User: What is the target, and where does the binder sit?

Expert: The target is a regulator of ribonuclease activity B domain-containing protein from Actinomycetes, possibly just one domain of it. The binder, a nanobody, sits against a helix, neighboring strands and a loop. All structures here are computed, and the outcomes are predictions drawn from them, not measurements.

User: Here are the sequences, each numbered sequentially, without an antibody scheme.

Target: MTSELTEHHEANAALVQQRIGMGDHPASPRPLDHLAVVPRRRAAAVQSDLEAAGFRVDGVQRGLRRARIEFSRIDAADLDTADAFTREIVEIVGRHGGGYDGWAGYLVAGPAGG

Starting binder: QVQLQESGGGLVQAGGSLRLSCTTSGRTSSIRTMSWFRQAPGEEREFVGAILWSDGRADYADSVKGRFTISRDNAKNTFYLQMNSLKTEDTAVYYCAASRYDYFIALGFYDYWGQGTQVTVSS

Structure prediction before any mutation:
């Protein structure tokens, strides 16, 4: 496990716990939004690889040397799921020399009474 | 584009109160999270608290829980940070920030930032 994946796991654990404290039901699927930054000339290839993995690419902002890619997929927001999509994304963007900047999503209340 | 403007900073004695305002303008319909951050000299910018646009739920850093409250006034396009029981360690530049994404503390998901307002708490 790379030091990057260790850092992401720690961030995921903290974020998931914070979201639970605010009333999130982490097992409920919801759209999750993601950010990555990749070399500009790799943006189209990264977009294709993310789409092949089931993400929707929602935006690409190309700067001079880097591109910021916004993408999404419906996933649960529990720690195991977050670590799994984190490994998936880090592998995809890392092949192209990019970095993963993390994820966001709505808080989803659990079912009433169970 | 979204513009954020903080106001209400100043000098206050320990134990006192201040209310900061963050007025939003521009294309604000995409904002989902409003947050306050602060930065003391020589330190990294730290999360203070956040409020969700959709339902007004708020979260706070442990260091300010019970003392600070975030609220909103949609008619005025304004968010507030009510700071009570102020301590000298609350001295910092306070920043309002907005995200098109749901709730975060990570800086990379805040697309819009104000310029900051100084809060100084004297003993």
């Amino acid at each position: 496990m790379t030091s990057e994946l260790t850092e992401h796991h720690e961030a995921n654990a903290a974020l998931v716990q914070q979201r639970i404290g605010m009333g999130d039901h982490p097992a409920s699927p919801r759209p999750l939004d993601h950010l990555a930054v990749v070399p500009r000339r790799r943006a189209a290839a990264v977009q294709s690889d993310l789409e092949a993995a089931g993400f929707r690419v929602d935006g690409v902002q190309r700067g001079l040397r880097r591109a910021r890619i916004e993408f999404s997929r419906i996933d649960a927001a529990d720690l195991d799921t977050a670590d799994a999509f984190t490994r998936e994304i880090v592998e995809i963007v890392g092949r192209h020399g990019g970095g993963y900047d993390g994820w966001a999503g709505y808080l989803v209340a659990g079912p009433a009474g169970g | 584009q979204v513009q954020l403007q903080e106001s209400g900073g100043g000098l206050v004695q320990a134990g006192g109160s201040l209310r900061l305002s963050c007025t939003t303008s521009g294309r604000t319909s995409s904002i989902r999270t409003m947050s306050w951050f602060r930065q003391a000299p020589g330190e990294e910018r730290e999360f203070v608290g956040a409020i969700l646009w959709s339902d007004g739920r708020a979260d706070y850093a442990d260091s300010v829980k019970g003392r600070f409250t975030i609220s909103r006034d949609n008619a005025k396009n304004t968010f507030y940070l009510q700071m009570n029981s102020l301590k000298t360690e609350d001295t910092a530049v306070y920043y309002c920030a907005a995200s098109r994404y749901d709730y975060f503390i990570a800086l990379g998901f805040y697309d819009y930032w104000g310029q900051g307002t100084q809060v100084t708490v004297s003993s």

What does G108->R in the binder's CDR3 do?

Expert: The predicted effect is neutral. Glycine only grazes target L35 and R68, while arginine makes a salt bridge with target D101 and a backbone hydrogen bond to target R68. The added contacts bring no clear benefit, so the starting design stays.

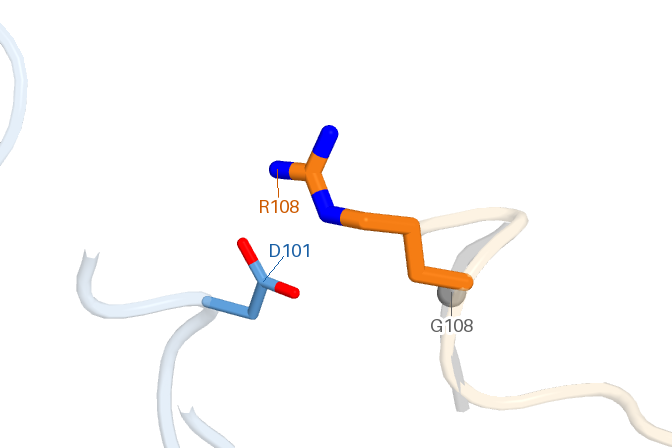
G108->R beside target D101, with the old residue gray, the new one orange and the target blue. Only one of the repeated predictions is pictured each time, with dashes for its possible hydrogen bonds; only those that persist from model to model count as bonds in the text.

User: What about D59->H in CDR2 with F109->I in CDR3?

Expert: This pair has a negative predicted effect. Binder D59 rests on target M22, and binder F109 covers target L35, G102, W103 and A104. The mutant cannot be placed reliably, so its contacts are unknown and neither mutation can be singled out.

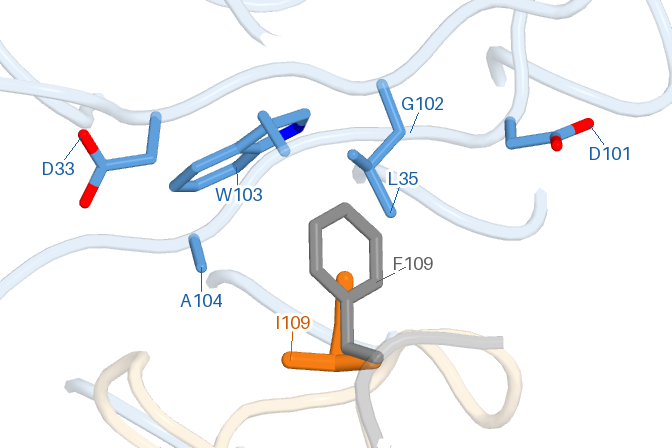
F109->I laid onto the earlier pose, near target L35, G102, W103 and A104.

User: And Y103->W with F104->P, both in CDR3?

Expert: The predicted effect is positive, making this the best design so far. Like tyrosine, the tryptophan hydrogen bonds to target Q18 and lies against M22. Proline gives up phenylalanine's packing against target W103 and A104, only brushing the latter. Meanwhile, binder D102 gains a backbone hydrogen bond with target G105, and binder I105 reaches target L15. Proline may hold the loop in a useful shape, but the two contributions are not separated.

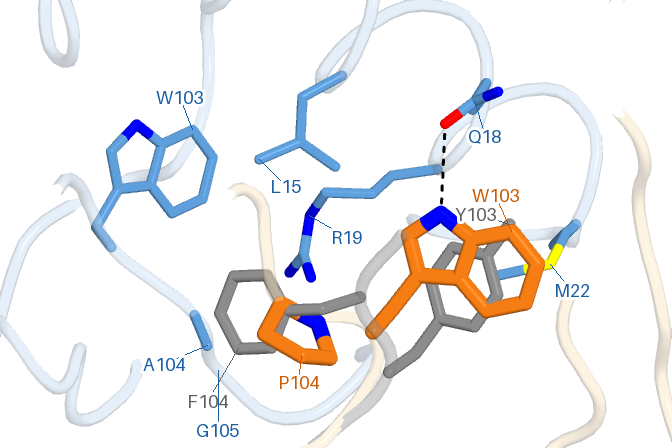
Y103->W and F104->P near target Q18, M22, W103 and A104.

User: From there, how do Y101->H and W103->D in CDR3 fare?

Expert: Their predicted effect is strongly negative. They replace the ring against target D33 and the tryptophan against target Q18 and M22, and no dependable pose emerges. A charged aspartate may be a poor neighbor for that nonpolar methionine.

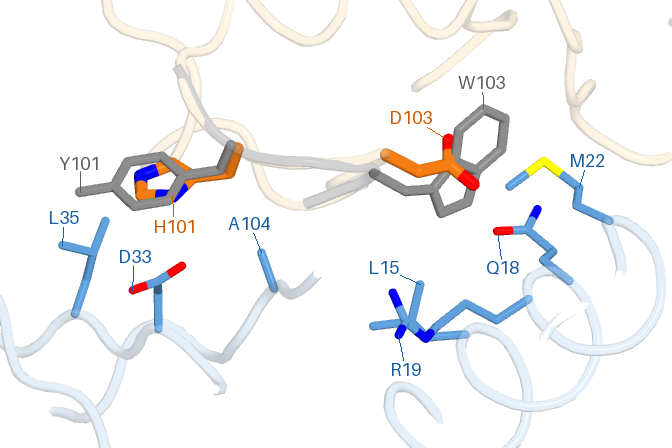
Y101->H and W103->D laid onto the earlier pose, near target Q18, M22 and D33.

User: What happens with D102->E and D111->A in CDR3?

Expert: The prediction is strongly negative. Binder D102 pairs its backbone with target G105 and touches Y106, while binder D111 forms a salt bridge with target R68. Alanine cannot keep that bridge, though the mutant's actual contacts are uncertain.

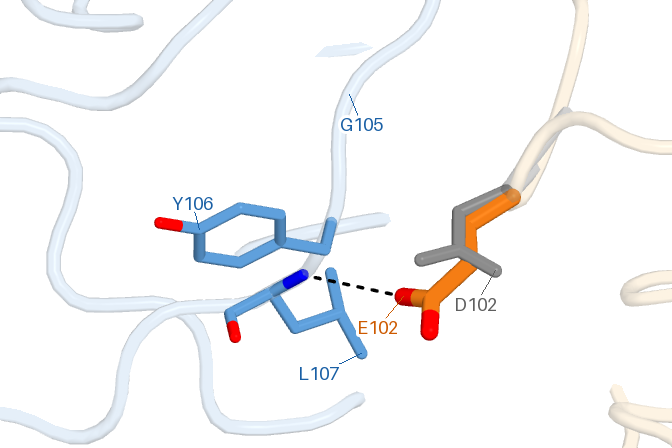
D102->E near target G105, Y106 and L107.

User: And D102->E alone?

Expert: Alone, it has a negative predicted effect. Glutamate keeps the same contacts with target G105 and Y106, so these do not explain the drop. The larger loss in the double mutant suggests that D111->A adds its own cost.

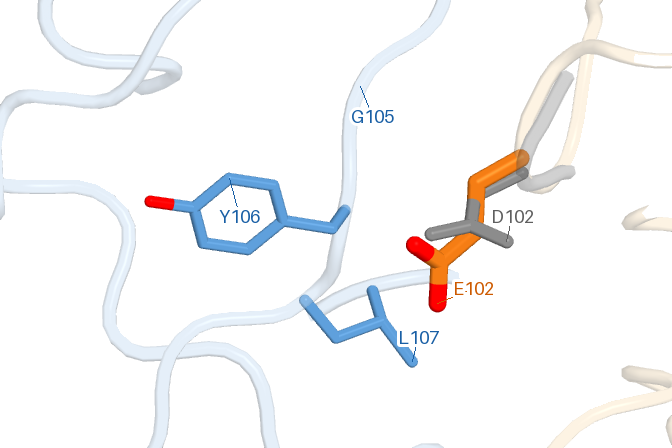
The single mutation D102->E beside target G105, Y106 and L107.

User: What does R100->Y in CDR3 do?

Expert: Its predicted effect is negative. The arginine forms a salt bridge with target E70, despite lying near the like charge of target R68. Tyrosine finds no steady contact, and binder D102 loses its backbone bond to target G105. In this pose, the bridge seems worth the nearby repulsion.

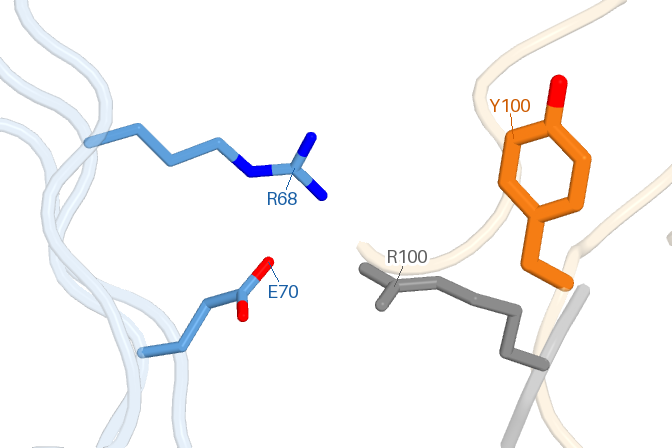
R100->Y near target R68 and E70.

User: How about W103->Y with F109->Y in CDR3?

Expert: A large negative effect is predicted, with no trustworthy placement. Binder position 103, beside target Q18 and M22, returns to tyrosine. Binder F109, which lies across target H34, L35 and G102 to A104, gains a hydroxyl. Burying that polar group could be costly, but the reversion may contribute too.

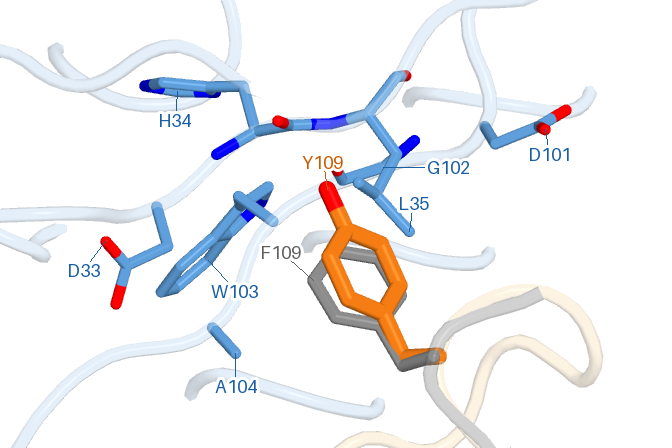
F109->Y laid onto the earlier pose, near target H34, L35, W103 and A104.

User: What if the only mutation is W103->S?

Expert: The predicted effect is strongly negative. The binder loses the large ring that hydrogen bonds to target Q18 and covers M22, and its position becomes uncertain. Serine apparently cannot replace those interactions in this design.

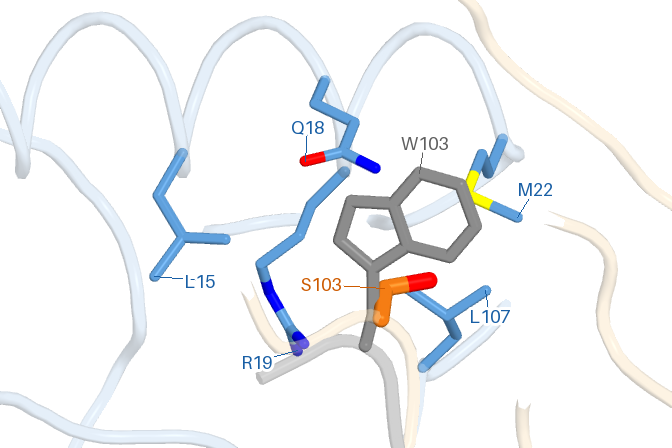
W103->S near target Q18, M22 and L107.

User: And R57->M in CDR2 with F109->H in CDR3?

Expert: This mutant comes out strongly negative in the predictions, and its pose is unresolved. Methionine's side chain cannot supply arginine's hydrogen bond to the backbone of target M22. Histidine brings a more polar ring to the patch around target L35 and A104. Either could be responsible.

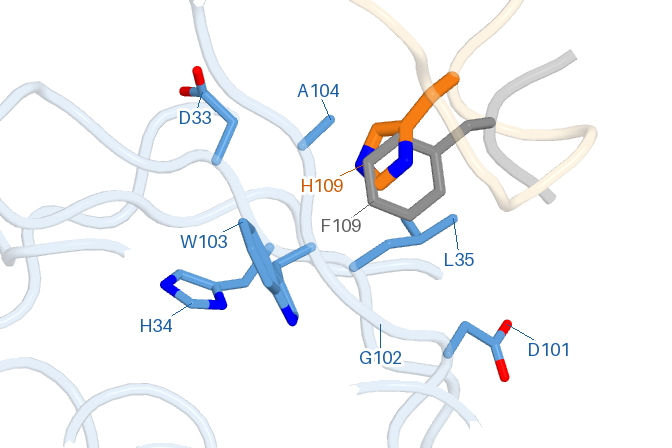
F109->H near target H34, L35, W103 and A104.

User: What about R32->S in CDR1 with Y101->D in CDR3?

Expert: Together they have a large negative predicted effect. Binder R32 only skims target Y106, whereas binder Y101 leans on target D33. An aspartate there might repel D33, but there is no reliable complex to check this against.

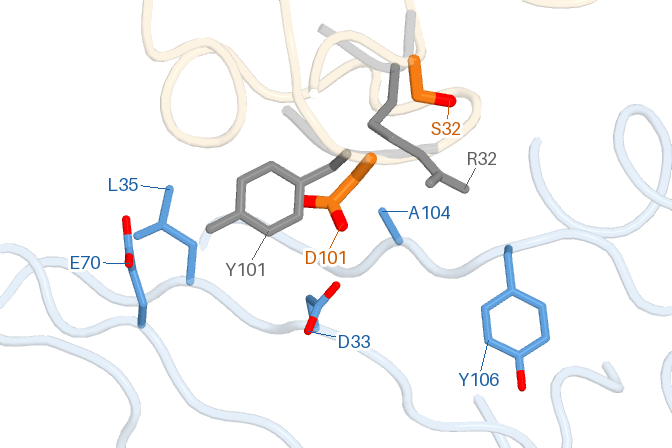
R32->S and Y101->D near target D33, A104 and Y106.

User: How do L52->I in CDR2 and W103->G in CDR3 fare?

Expert: The predicted effect is strongly positive, and this becomes the best design so far. The pose shifts, with binder residue 52 moving from target L107 to M22. Glycine loses tryptophan's hydrogen bond to target Q18 and only lightly meets M22 and L107.

Binder Y101 now hydrogen bonds to target D33 and rests against G105 and Y106. Binder R100 leaves both target E70 and R68, and binder D102 loses its backbone bond with target G105. Since serine fares badly at binder position 103, small size alone seems an unlikely explanation. Glycine's backbone freedom, perhaps helped by the isoleucine, may permit the new fit.

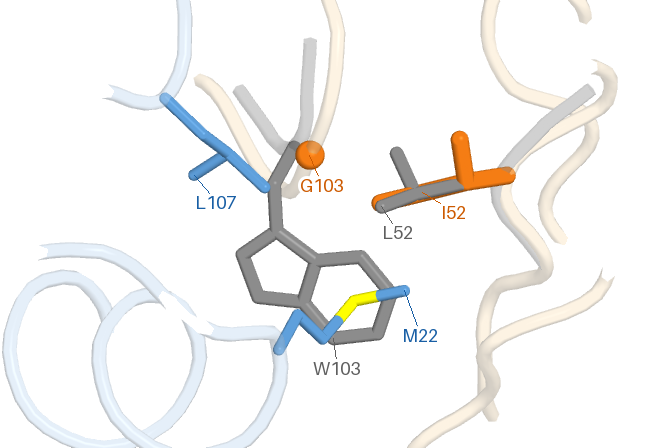
L52->I and W103->G near target M22 and L107, with the old binder laid onto the new pose.

User: On that design, what do Y101->F and G103->Q in CDR3 do?

Expert: They are predicted to have a strongly negative effect. Phenylalanine still touches target D33 but lacks the hydroxyl to bond with it, and loses target A104, G105 and Y106. Glutamine settles against target M22. The pose shifts, returning binder R100 to target E70 and R68 and taking binder F47 and P104 off target Q18. Both mutations plausibly undermine the previous arrangement.

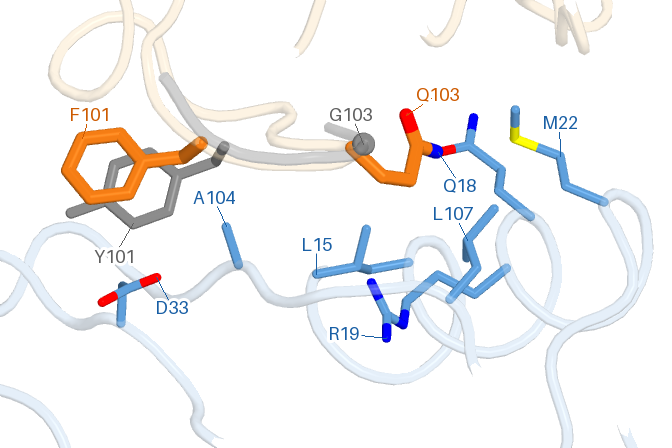
Y101->F and G103->Q near target Q18, M22 and D33, with the old binder laid onto the new pose.

User: And A50->Y in CDR2 with Y101->N in CDR3?

Expert: Here the predicted effect is strongly negative, and no clear pose forms. Binder A50 just reaches target M22, so tyrosine might crowd that spot. Asparagine is probably too short to span target D33 and A104 to Y106 as binder Y101 does.

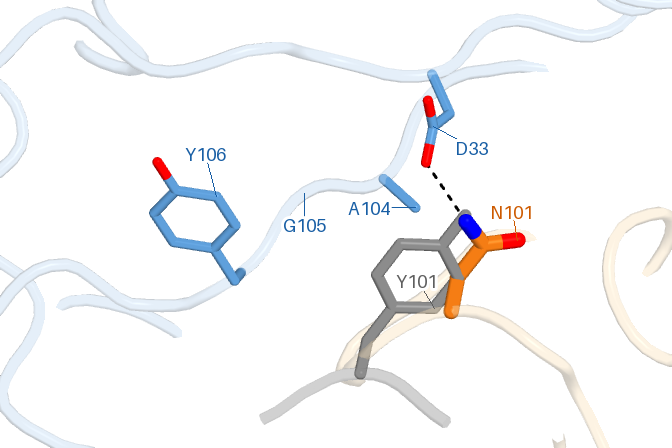
Y101->N near target D33, A104, G105 and Y106.

User: What about I52->F and R57->E, both in CDR2?

Expert: The predictions show a large negative effect. Both original residues engage target M22, isoleucine by packing and arginine by a hydrogen bond to its backbone. Phenylalanine adds bulk and glutamate reverses the charge, but without a credible pose the cause stays open.

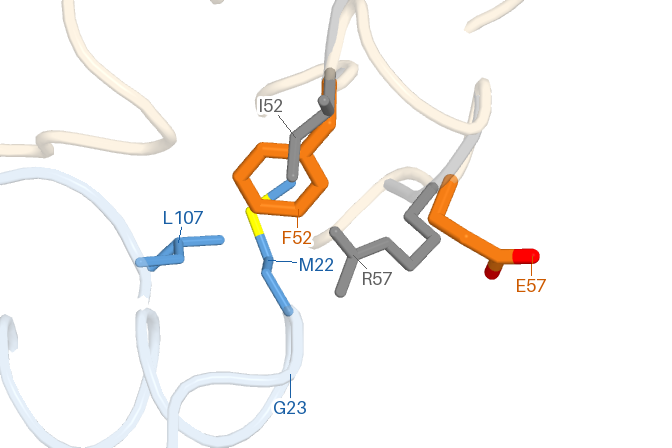
I52->F and R57->E laid onto the earlier pose, near target M22, G23 and L107.

User: What does G103->W do by itself?

Expert: Its predicted effect is negative. Tryptophan makes fuller contact than glycine, bonding to target Q18 and covering Q18 and M22, but the pose shifts. Binder I52 reaches target L107, and binder R100 returns to target E70 and R68. Binder Y101 loses its hydrogen bond to target D33, while binder R32 and F47 leave target Y106 and Q18, respectively. Glycine itself therefore matters, probably through the contacts it allows elsewhere.

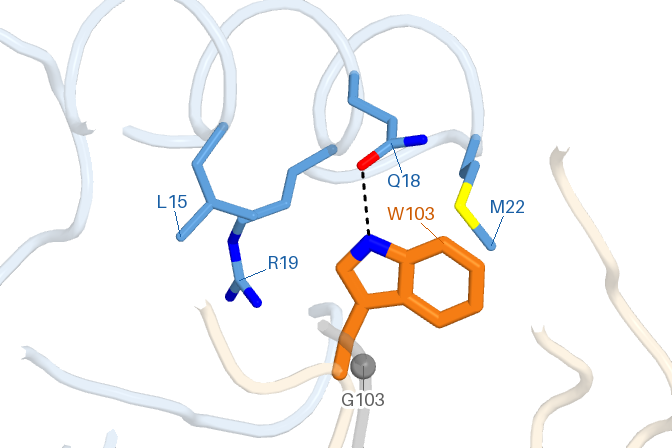
G103->W near target Q18 and M22, with the old binder laid onto the new pose.

User: And G103->W together with D102->E?

Expert: The combination is negative in the predictions. Binder D102 rests against target L107, whereas glutamate hydrogen bonds to that residue's backbone, pairs backbones with target G105 and touches Y106. Tryptophan again engages target Q18 and M22. However, the pose shifts, and binder Y101 loses its bond to target D33 and its contact with G105. The new bonds apparently do not compensate.

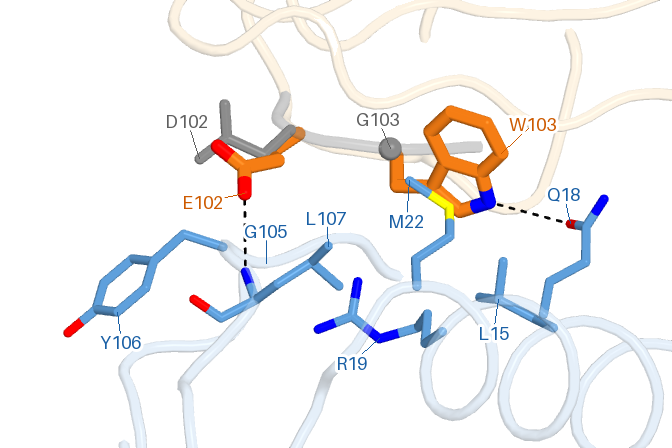
D102->E and G103->W near target Q18, M22, G105 and L107, with the old binder laid onto the new pose.

User: How does F109->M in CDR3 fare?

Expert: It has a positive predicted effect and gives the best design so far. Methionine keeps phenylalanine's contacts with target D33, H34, L35, W103 and A104, and adds G102. Binder R100 gains a salt bridge with target D33, although binder R32 and D102 lose their packing against target Y106 and L107, respectively. A flexible nonpolar chain may follow these strands better than a rigid ring.

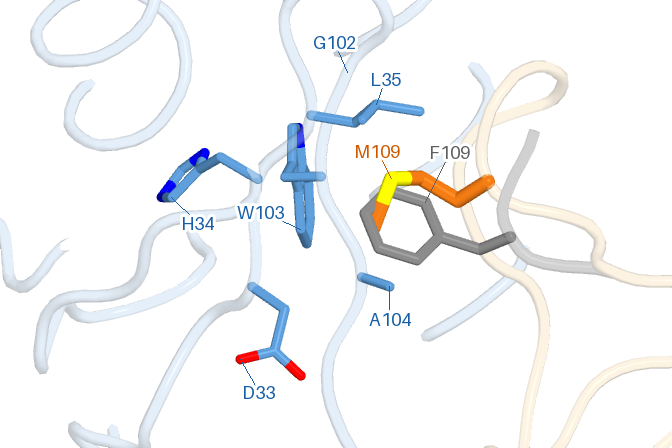
F109->M near target D33, H34, L35, G102, W103 and A104.

User: From there, what about D102->V with M109->Y in CDR3?

Expert: The predicted effect is strongly negative, leaving the binder's placement in doubt. Binder D102 touches target Y106 and pairs backbones with L107, a geometry that branched valine might disturb. Tyrosine puts a rigid, polar-tipped ring where methionine fits the target strands. Their separate costs are unknown.

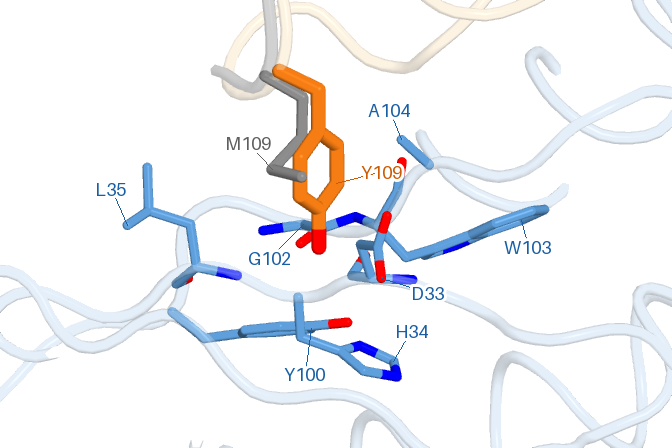
M109->Y laid onto the earlier pose, near target H34, L35, W103 and A104.

User: Which design is best overall?

Expert: It carries L52->I, Y103->G, F104->P and F109->M, whose combined predicted effect relative to the start is strongly positive.

Final binder: QVQLQESGGGLVQAGGSLRLSCTTSGRTSSIRTMSWFRQAPGEEREFVGAIIWSDGRADYADSVKGRFTISRDNAKNTFYLQMNSLKTEDTAVYYCAASRYDGPIALGMYDYWGQGTQVTVSS

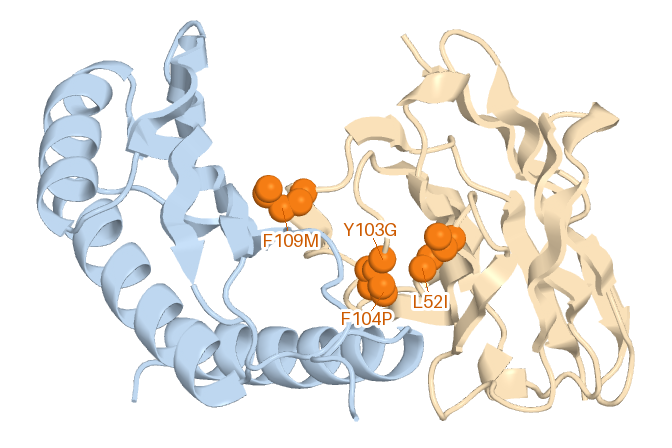
The final complex, with the target pale blue, the binder pale orange and side chains that differ from the start as orange spheres.

User: So what does this target want from a binder?

Expert: The predictions favor a CDR3 that fits closely against the target's strands and loop. Binder position 109 does best with flexible, nonpolar methionine. Tyrosine at binder position 101 offers both a ring for packing and a hydrogen bond to target D33, which also pairs with binder R100. Binder D102 and A106 add backbone bonds to target L107 and W103, respectively.

At the helix, the favored design has glycine at binder position 103, followed by a proline against target Q18, R19 and M22. Binder framework residue F47 meets target Q18, while binder A50, I52 and D59 surround target M22 and binder R57 bonds to its backbone.

The predictions disfavor glutamate at binder position 102 and, in this pose, tryptophan at 103. Mutants that replace binder Y101 or R57, or put tyrosine, histidine or isoleucine at 109, also fare poorly, though each carries a second mutation that may share the blame.